The target is coenzyme PQQ synthesis protein D (PqqD) from Clostridium: MEFQNQQLVKWECNNWYIREDKLIQICTQDGGSVILNPVFSNIWVNINYEITLEELWNKVKDSVTWNQFENTIEELKLYNLIYIIDVEDEFNLIFG

The starting nanobody, numbered sequentially along its chain, is: QVQLQESGGGLVQPGGSLRLSCAASGLTISTYNMGWFRQAPGKEREFVAMISGRTGLTDYADSVKGRFTISRDNGKNTVYLQMDSLKPEDTAVYYCAATTYPVGFILEESDVDSWGQGTQVTVSS

In silico complex, binder last:
Amino acid sequence: MEFQNQQLVKWECNNWYIREDKLIQICTQDGGSVILNPVFSNIWVNINYEITLEELWNKVKDSVTWNQFENTIEELKLYNLIYIIDVEDEFNLIFG
Amino acid sequence: QVQLQESGGGLVQPGGSLRLSCAASGLTISTYNMGWFRQAPGKEREFVAMISGRTGLTDYADSVKGRFTISRDNGKNTVYLQMDSLKPEDTAVYYCAATTYPVGFILEESDVDSWGQGTQVTVSS
């Protein structure tokens, strides 16, 4: 994956907390609750509401491999826990 | 009717290898997250490994990382667990599991939708 244009990663769910074991627990809108494994938890917390995909990678690259990073983003997107938007597309959505 | 049938268990010496198979019927493994749990005598059933049907993403328990490899053959609707460098503490009944619960989330026994009947693995001198 190469970084094309500035892409923003955003939390889709903001109802979460850091557990005593340092893993992230997310309370989903369907009333469910999920616990992220250590790799997913590390990446999740570094989003800090929103961040560019490139900057997120730079924050975690000493702790996770590229494959772990890419797979985490894909899975979190697939299960609607994050979303990704191009910065130019976000501007267009506001004014379109 | 969903059925998960494990095979490949047996007795092996420490340092040896085994390959477990889990043949599935009544579900398509490419649309599920498939995995393995194990239960040693007197202990709770514990997570071993998991693979995403959609992405191929894998996750492993720390105790087996670098020694065990989970894989799948969608054409045969079968999941495999290659177990290398086996230790006496790997002795357990190994269960195949199917779930819609995502890889990368902490999977508990109660999150599993379907279980196999188990296959015994014994690592002994």

All structures and binding outcomes here come from computed models of the complex, not from measurements.

What does Ser52Arg + Tyr101Phe + Ile106Tyr do to the starting nanobody, our first template? Ser52 in CDR2 grazes target Glu75, and Tyr101 in CDR3 grazes target Ser33, Val34 and Ile35. Binder Ile106 rests against target Leu23, Ile35 and Asn37, with a backbone hydrogen bond to Ile35.

Predicted binding is much weaker, and the nanobody cannot be placed reliably. The larger side chains at 52 and 106 may crowd the interface, but no single mutation can be blamed.

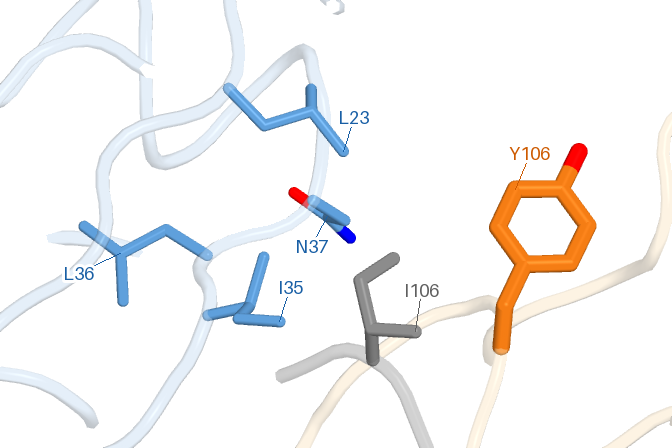
Ile106Tyr, overlaid on the template's pose, with the old side chain gray, the new one orange and target Leu23, Ile35, Leu36 and Asn37 blue. Throughout, dashed lines are the polar contacts of just the one model drawn; the text counts only contacts that most of the models share.

How does Arg54Gly + Thr100Ile + Tyr101Phe compare? Arg54 in CDR2 leans on target Leu78, Thr100 in CDR3 just reaches target Tyr79, and binder Tyr101 skims the target strand from Ser33 to Ile35.

The result is a predicted loss. Gly54 makes no lasting contact, while Ile100 and Phe101 only brush target Tyr79 and Val34, respectively. Losing the arginine's packing is a plausible cause, though it is not isolated here.

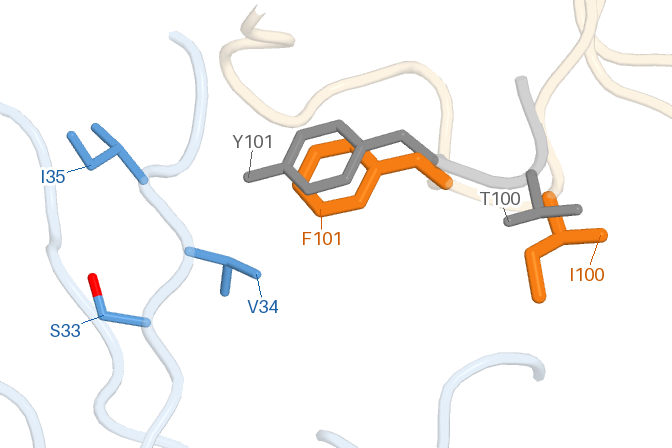
Tyr101Phe and Thr100Ile, with target Ser33, Val34 and Ile35.

What about Tyr101Ile alone? It puts a smaller, branched side chain where the tyrosine lightly meets target Ser33, Val34 and Ile35.

Predicted binding is stronger, and this candidate becomes the template. Ile101 has no persistent partner on the target. Elsewhere, binder Phe105 gains packing against target Tyr79, and binder Thr55 loses its hydrogen bond to target Glu75. CDR3 may settle differently, but the contacts at 101 do not explain the gain.

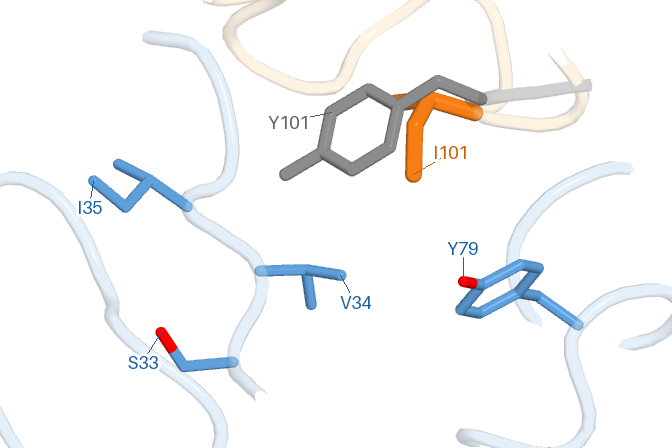
Tyr101Ile, with target Ser33, Val34, Ile35 and Tyr79.

What follows from Ile101Tyr + Phe105Met + Leu107Pro, all in CDR3? Ile101 and Leu107 have no stable contacts with the target, whereas Phe105 sits among its Val34, Leu36, Phe40, Tyr79 and Leu81.

This brings a predicted gain, and all three mutations enter the template. Met105 occupies the same hydrophobic patch, exchanging target Leu36 for Leu76. The restored Tyr101 brushes target Val34 and Tyr79, and Pro107 makes no regular contact. Binder Asp59 now packs against target Asn37, while binder Ile106 leaves target Leu23. Flexible methionine may fit the patch better, or proline may stiffen the loop; their effects cannot be separated.

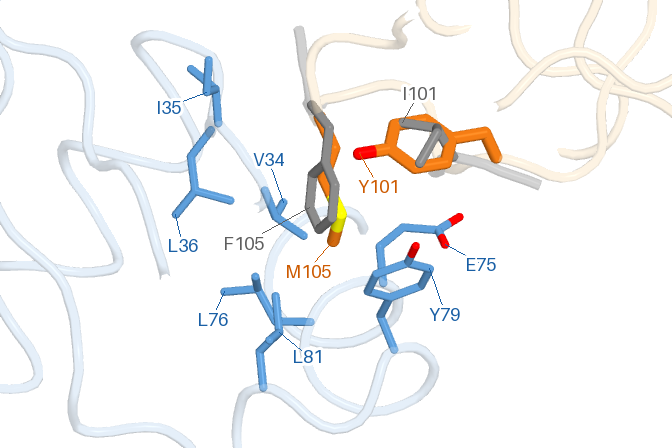
Phe105Met and Ile101Tyr, with target Val34, Leu36, Leu76, Tyr79 and Leu81.

How does the template respond to Gly104Leu + Met105Ala + Ile106Val? Binder Gly104 and Ile106 hydrogen-bond, backbone to backbone, with target Asn37 and Ile35, respectively. Ile106 also packs against both, and Met105 fills the hydrophobic patch.

A large predicted loss follows, with no dependable binding pose. Alanine and valine offer less nonpolar surface, and leucine adds bulk where the backbones meet, so any of the three could contribute.

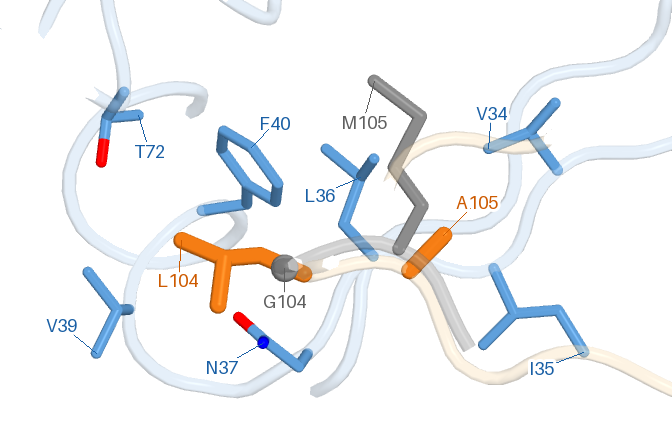
Gly104Leu and Met105Ala, with target Val34, Ile35, Leu36, Asn37 and Phe40.

What is the effect of Thr99Ile? This CDR3 threonine has no consistent contact with the target.

Predicted binding is far weaker, and the model finds no convincing placement. Interface contacts do not account for this. One possibility is that the threonine helps support the shape of CDR3.

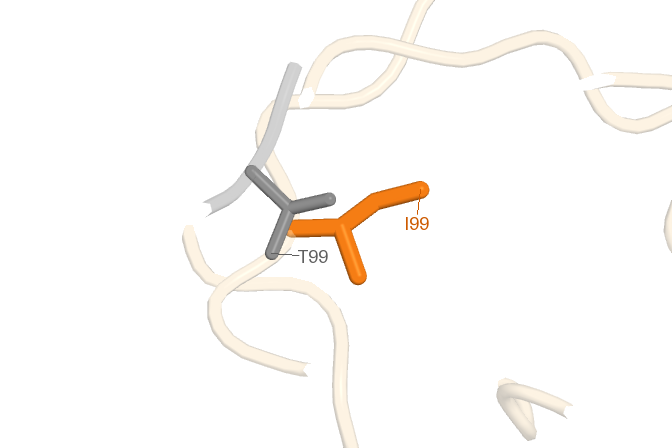
Thr99Ile, with no target residue close enough to draw.

And Thr100Lys, one position along? In this template, Thr100 also lacks a regular partner on the target.

Predicted binding is essentially unchanged, so the template keeps its threonine. Lys100 finds no lasting partner either, which suggests that its long, charged side chain is simply accommodated in solvent.

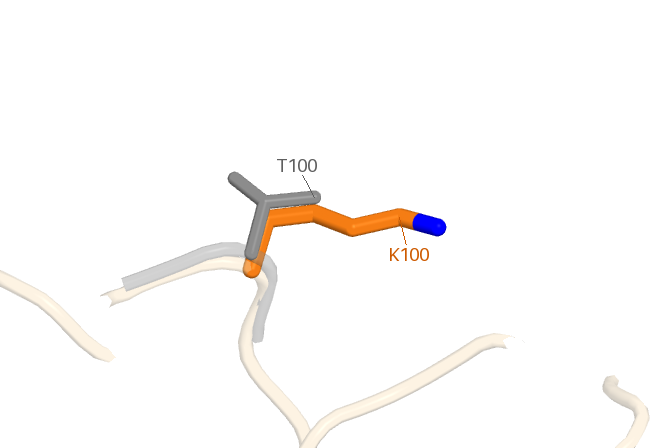
Thr100Lys, with no target residue near enough to show.

What happens with Arg54Tyr + Asp59Leu + Pro102Asn? In CDR2, Arg54 now forms salt bridges with target Glu74 and Glu75, and Asp59 packs against and hydrogen-bonds to target Asn37. Pro102 in CDR3 lies against target Glu75 and Tyr79.

The predicted loss is large, and the arrangement of the complex becomes uncertain. The candidate gives up a positive charge, a hydrogen-bonding side chain and a rigid ring at once, and each may matter.

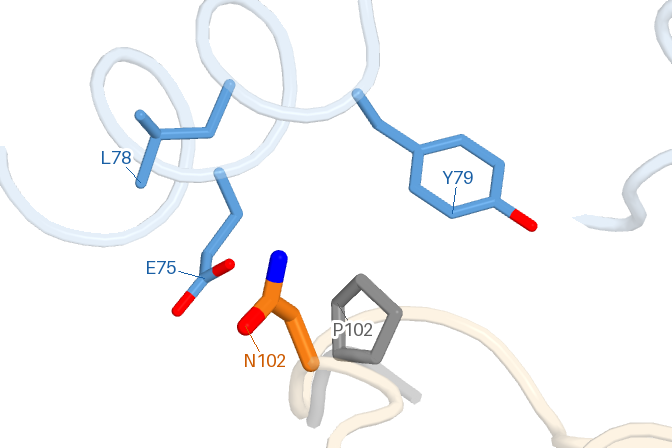
Pro102Asn, overlaid on the template's pose, with target Glu75, Leu78 and Tyr79.

How does Asp59Asn + Val103Met + Ile106Leu fare? Binder Asp59 hydrogen-bonds to target Asn37, and binder Val103 lightly touches target Phe40, Asn71 and Glu75. Binder Ile106 pairs with the backbone of target Ile35 and packs against it and Asn37.

Predicted binding is much weaker, with no trustworthy pose to inspect. These mutations are chemically modest, but together they remove a charge and two β-branched side chains, which may disturb the fit around the target strand.

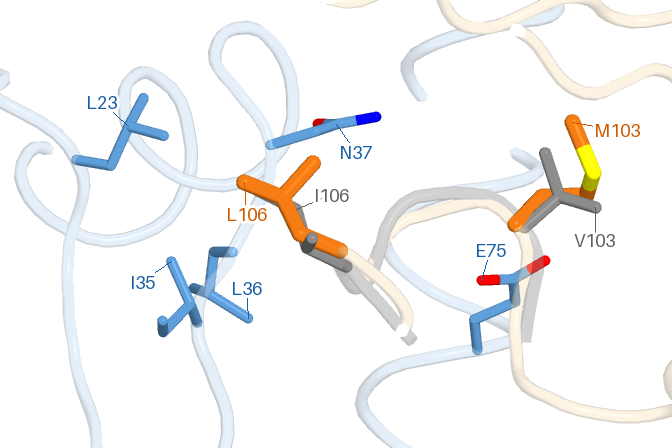
Ile106Leu and Val103Met, with target Leu23, Ile35, Leu36, Asn37 and Glu75.

What comes of Ile29Val + Thr100Lys + Val103Pro? Neither Ile29 in CDR1 nor Thr100 in CDR3 holds a contact with the target, and binder Val103 only grazes target Phe40, Asn71 and Glu75.

Predicted binding is stronger, and the candidate takes over as the template. Lys100 forms a salt bridge with target Asp30 and a backbone hydrogen bond to target Tyr79. Val29 stays out of the interface, and Pro103 just reaches target Phe40. Binder Tyr101 gains packing against target Thr28 and Val34, while binder Met105 trades target Val34 for Glu75.

Since Thr100Lys alone made no real difference, the gain appears to need at least one of its companions. Proline may shape CDR3 so that the lysine can reach the aspartate, though no candidate tests this directly.

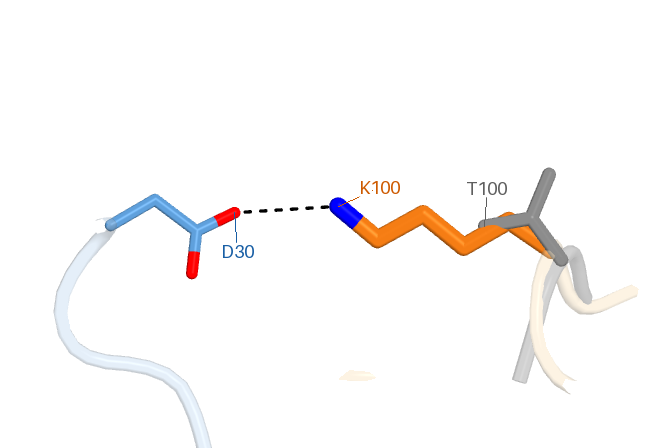
Thr100Lys and target Asp30, with the previous binder overlaid on the new pose.

What does Ile106Pro do? The isoleucine lies against target Ile35, and their backbones share a hydrogen bond.

It causes a large predicted loss and leaves no well-defined complex. Proline has no backbone NH and suits a paired strand poorly, so it probably disrupts the pairing with the target.

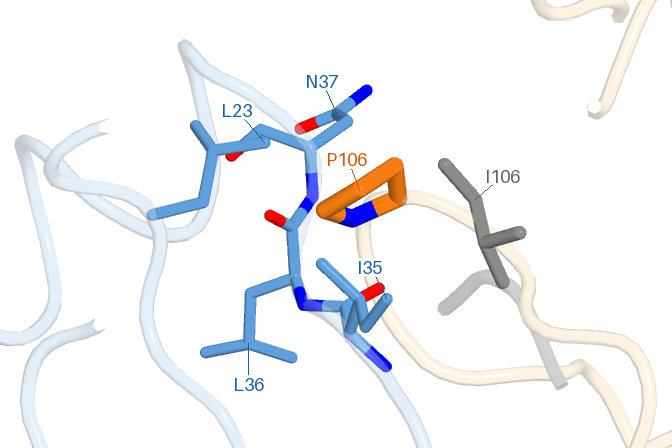
Ile106Pro, overlaid on the template's pose, with target Leu23, Ile35, Leu36 and Asn37.

How does Arg54Tyr behave by itself? In the current template, the arginine makes a salt bridge with Glu75 on a target helix.

Predicted binding is far weaker. Tyr54 keeps no stable contact with the target. A neutral ring cannot supply the arginine's charge or flexible reach, which points to the salt bridge as an important anchor.

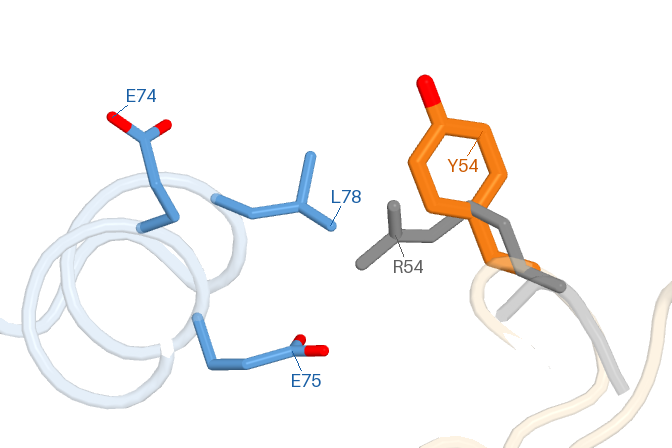
Arg54Tyr, with target Glu74, Glu75 and Leu78.

Where does Arg54Met + Gly104Pro + Glu108Tyr lead? Binder Arg54 pairs with target Glu75, and binder Gly104 with the backbone of target Asn37. Glu108 in CDR3 hydrogen-bonds to target Gln25 and meets target Ser33 through both packing and a backbone hydrogen bond.

The outcome is a large predicted loss, without a credible docked arrangement. Methionine lacks the charge, proline restricts the backbone, and tyrosine replaces a carboxylate with a bulky ring, so several polar links may fail together.

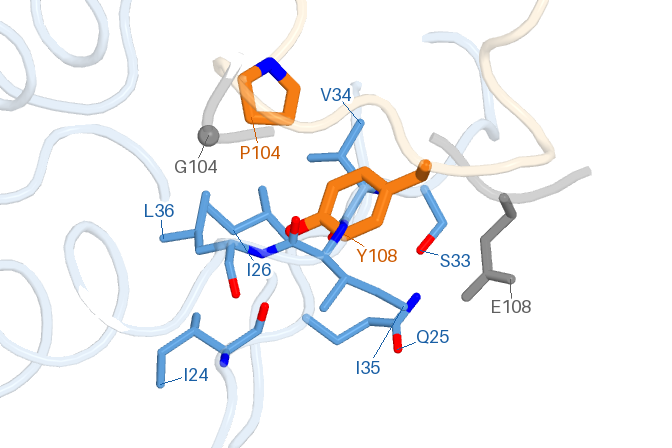
Gly104Pro and Glu108Tyr, overlaid on the template's pose, with target Gln25, Ser33, Val34, Ile35 and Leu36.

What changes with Tyr101Gly? The tyrosine now nestles against target Thr28, Val34 and Tyr79.

Predicted binding becomes much weaker, and the nanobody's position is unresolved. Glycine removes the side chain and probably loosens the loop. Isoleucine was favored here in an earlier template, so the need may be for a substantial side chain, or the ring may matter only once it is well packed.

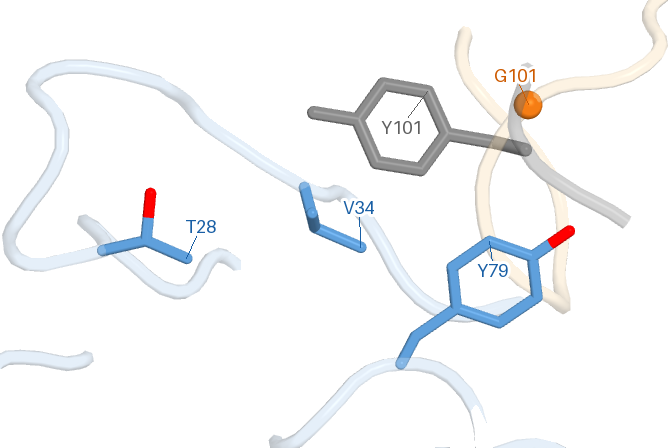
Tyr101Gly, with target Thr28, Val34 and Tyr79.

What about Tyr101Val + Ile106Phe + Asp111Ser? Binder Tyr101 contacts target Thr28, Val34 and Tyr79, and binder Ile106 pairs with target Ile35. Asp111 in CDR3 sits against target Gly32 and hydrogen-bonds to the backbone of target Ser33.

This candidate shows a large predicted loss and gives no reliable picture of its contacts. The shorter side chains at 101 and 111 may fall short of their partners, and phenylalanine may be too bulky beside the strand.

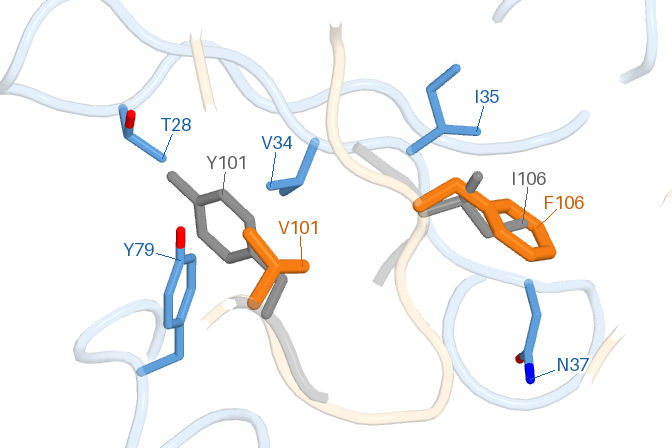
Ile106Phe and Tyr101Val, with target Thr28, Val34, Ile35, Asn37 and Tyr79.

What does Gly104Ala, the addition of one methyl group, do? The glycine's backbone hydrogen-bonds to that of target Asn37.

Predicted binding is far weaker, and no clear pose emerges. There may be no room for a side chain where the backbones approach, or the loop may need backbone angles that only glycine adopts easily. Either reading fits the losses in candidates with leucine or proline here.

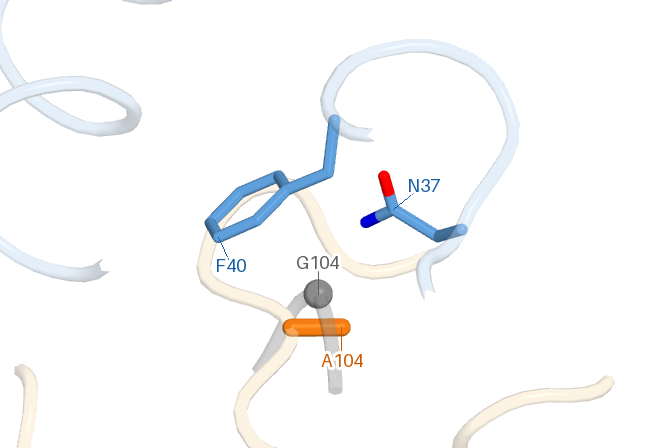
Gly104Ala, with target Asn37 and Phe40.

How does Lys100Asn + Tyr101Gly + Met105Phe turn out? Binder Lys100 links to target Asp30 and Tyr79, and binder Tyr101 rests on target Thr28, Val34 and Tyr79. Binder Met105 is surrounded by target Phe40, Glu75, Leu76, Tyr79 and Leu81.

There is a large predicted loss, with the binding geometry left in doubt. Tyr101Gly alone already causes a large loss, so this says little about asparagine at 100 or the return of phenylalanine at 105.

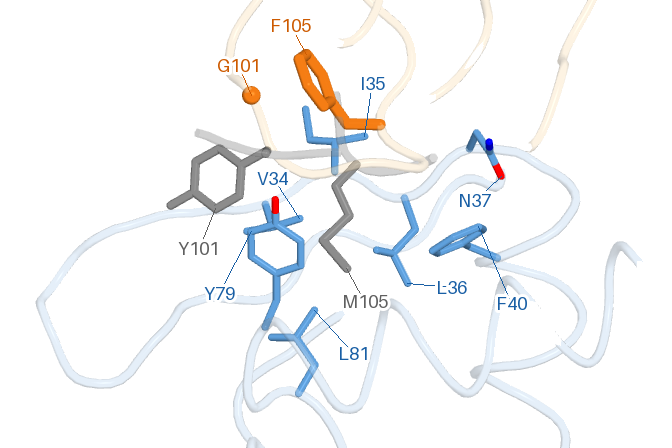
Met105Phe and Tyr101Gly, with target Val34, Leu36, Phe40, Tyr79 and Leu81.

What results from Asn33Gly + Lys100Asn + Pro103Lys? Asn33 in CDR1 grazes target Tyr79, and binder Pro103 grazes target Phe40. Binder Lys100 holds the salt bridge to target Asp30 and the backbone hydrogen bond to target Tyr79.

Predicted binding is much weaker, and the model settles on no secure placement, so the template stands. Asparagine cannot form the salt bridge, and replacing the proline may relax CDR3, but the individual effects are unknown.

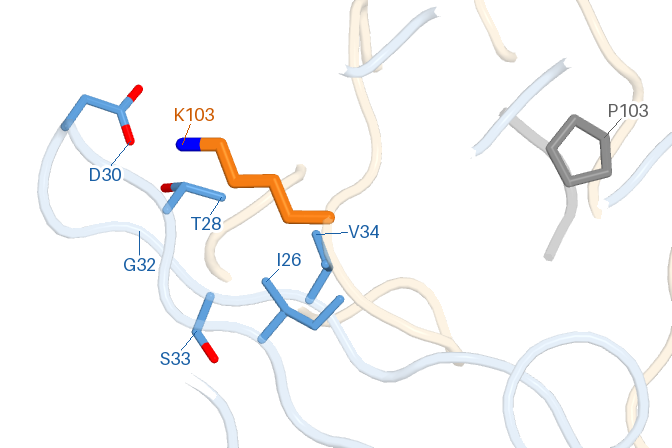
Pro103Lys, overlaid on the template's pose, with target Thr28, Asp30, Gly32, Ser33 and Val34.

The best design carries Ile29Val + Thr100Lys + Val103Pro + Phe105Met + Leu107Pro, and its predicted binding is much stronger than that of the starting nanobody. Its interface is modelled with confidence, and its sequence is: QVQLQESGGGLVQPGGSLRLSCAASGLTVSTYNMGWFRQAPGKEREFVAMISGRTGLTDYADSVKGRFTISRDNGKNTVYLQMDSLKPEDTAVYYCAATKYPPGMIPEESDVDSWGQGTQVTVSS

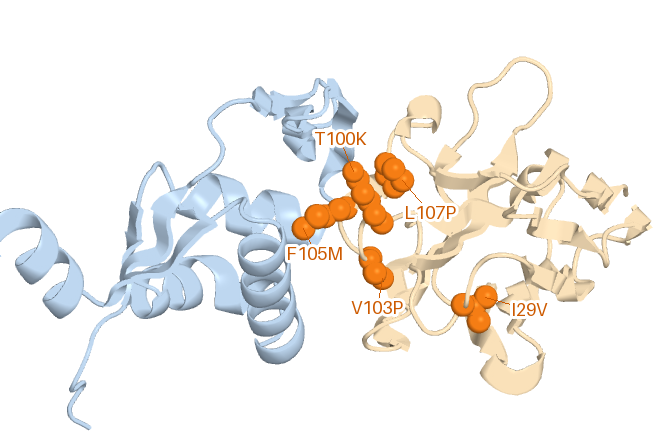
The whole final complex, with the target pale blue, the binder pale orange and the side chains that differ from the start as orange spheres.

The predictions favor a binder whose CDR3 runs along the target from Ser33 to Asn37. Binder Gly104, Ile106 and Glu108 make backbone hydrogen bonds to target Asn37, Ile35 and Ser33, respectively. Position 104 appears to need glycine, and 106 suits a hydrophobic residue able to pair as a strand, with isoleucine the best supported. Between them, binder Met105 supplies a flexible nonpolar side chain to the patch formed by target Phe40, Leu76, Tyr79 and Leu81. Binder Tyr101 and Pro102 add packing around target Tyr79.

Around this core, the models favor positive side chains at binder 54 and 100, facing target Glu75 and Asp30. They also place hydrogen-bonding side chains at binder 59, 108 and 111, facing target Asn37, Gln25 and the Ser33 backbone. Prolines at binder 103 and 107 accompany predicted gains, though neither is tested alone.

The clearest things to avoid in the binder, each a large predicted loss as a single mutation, are even a methyl group at 104, proline at 106, glycine at 101, tyrosine in place of Arg54, and isoleucine in place of Thr99, which seems to matter without holding any contact with the target.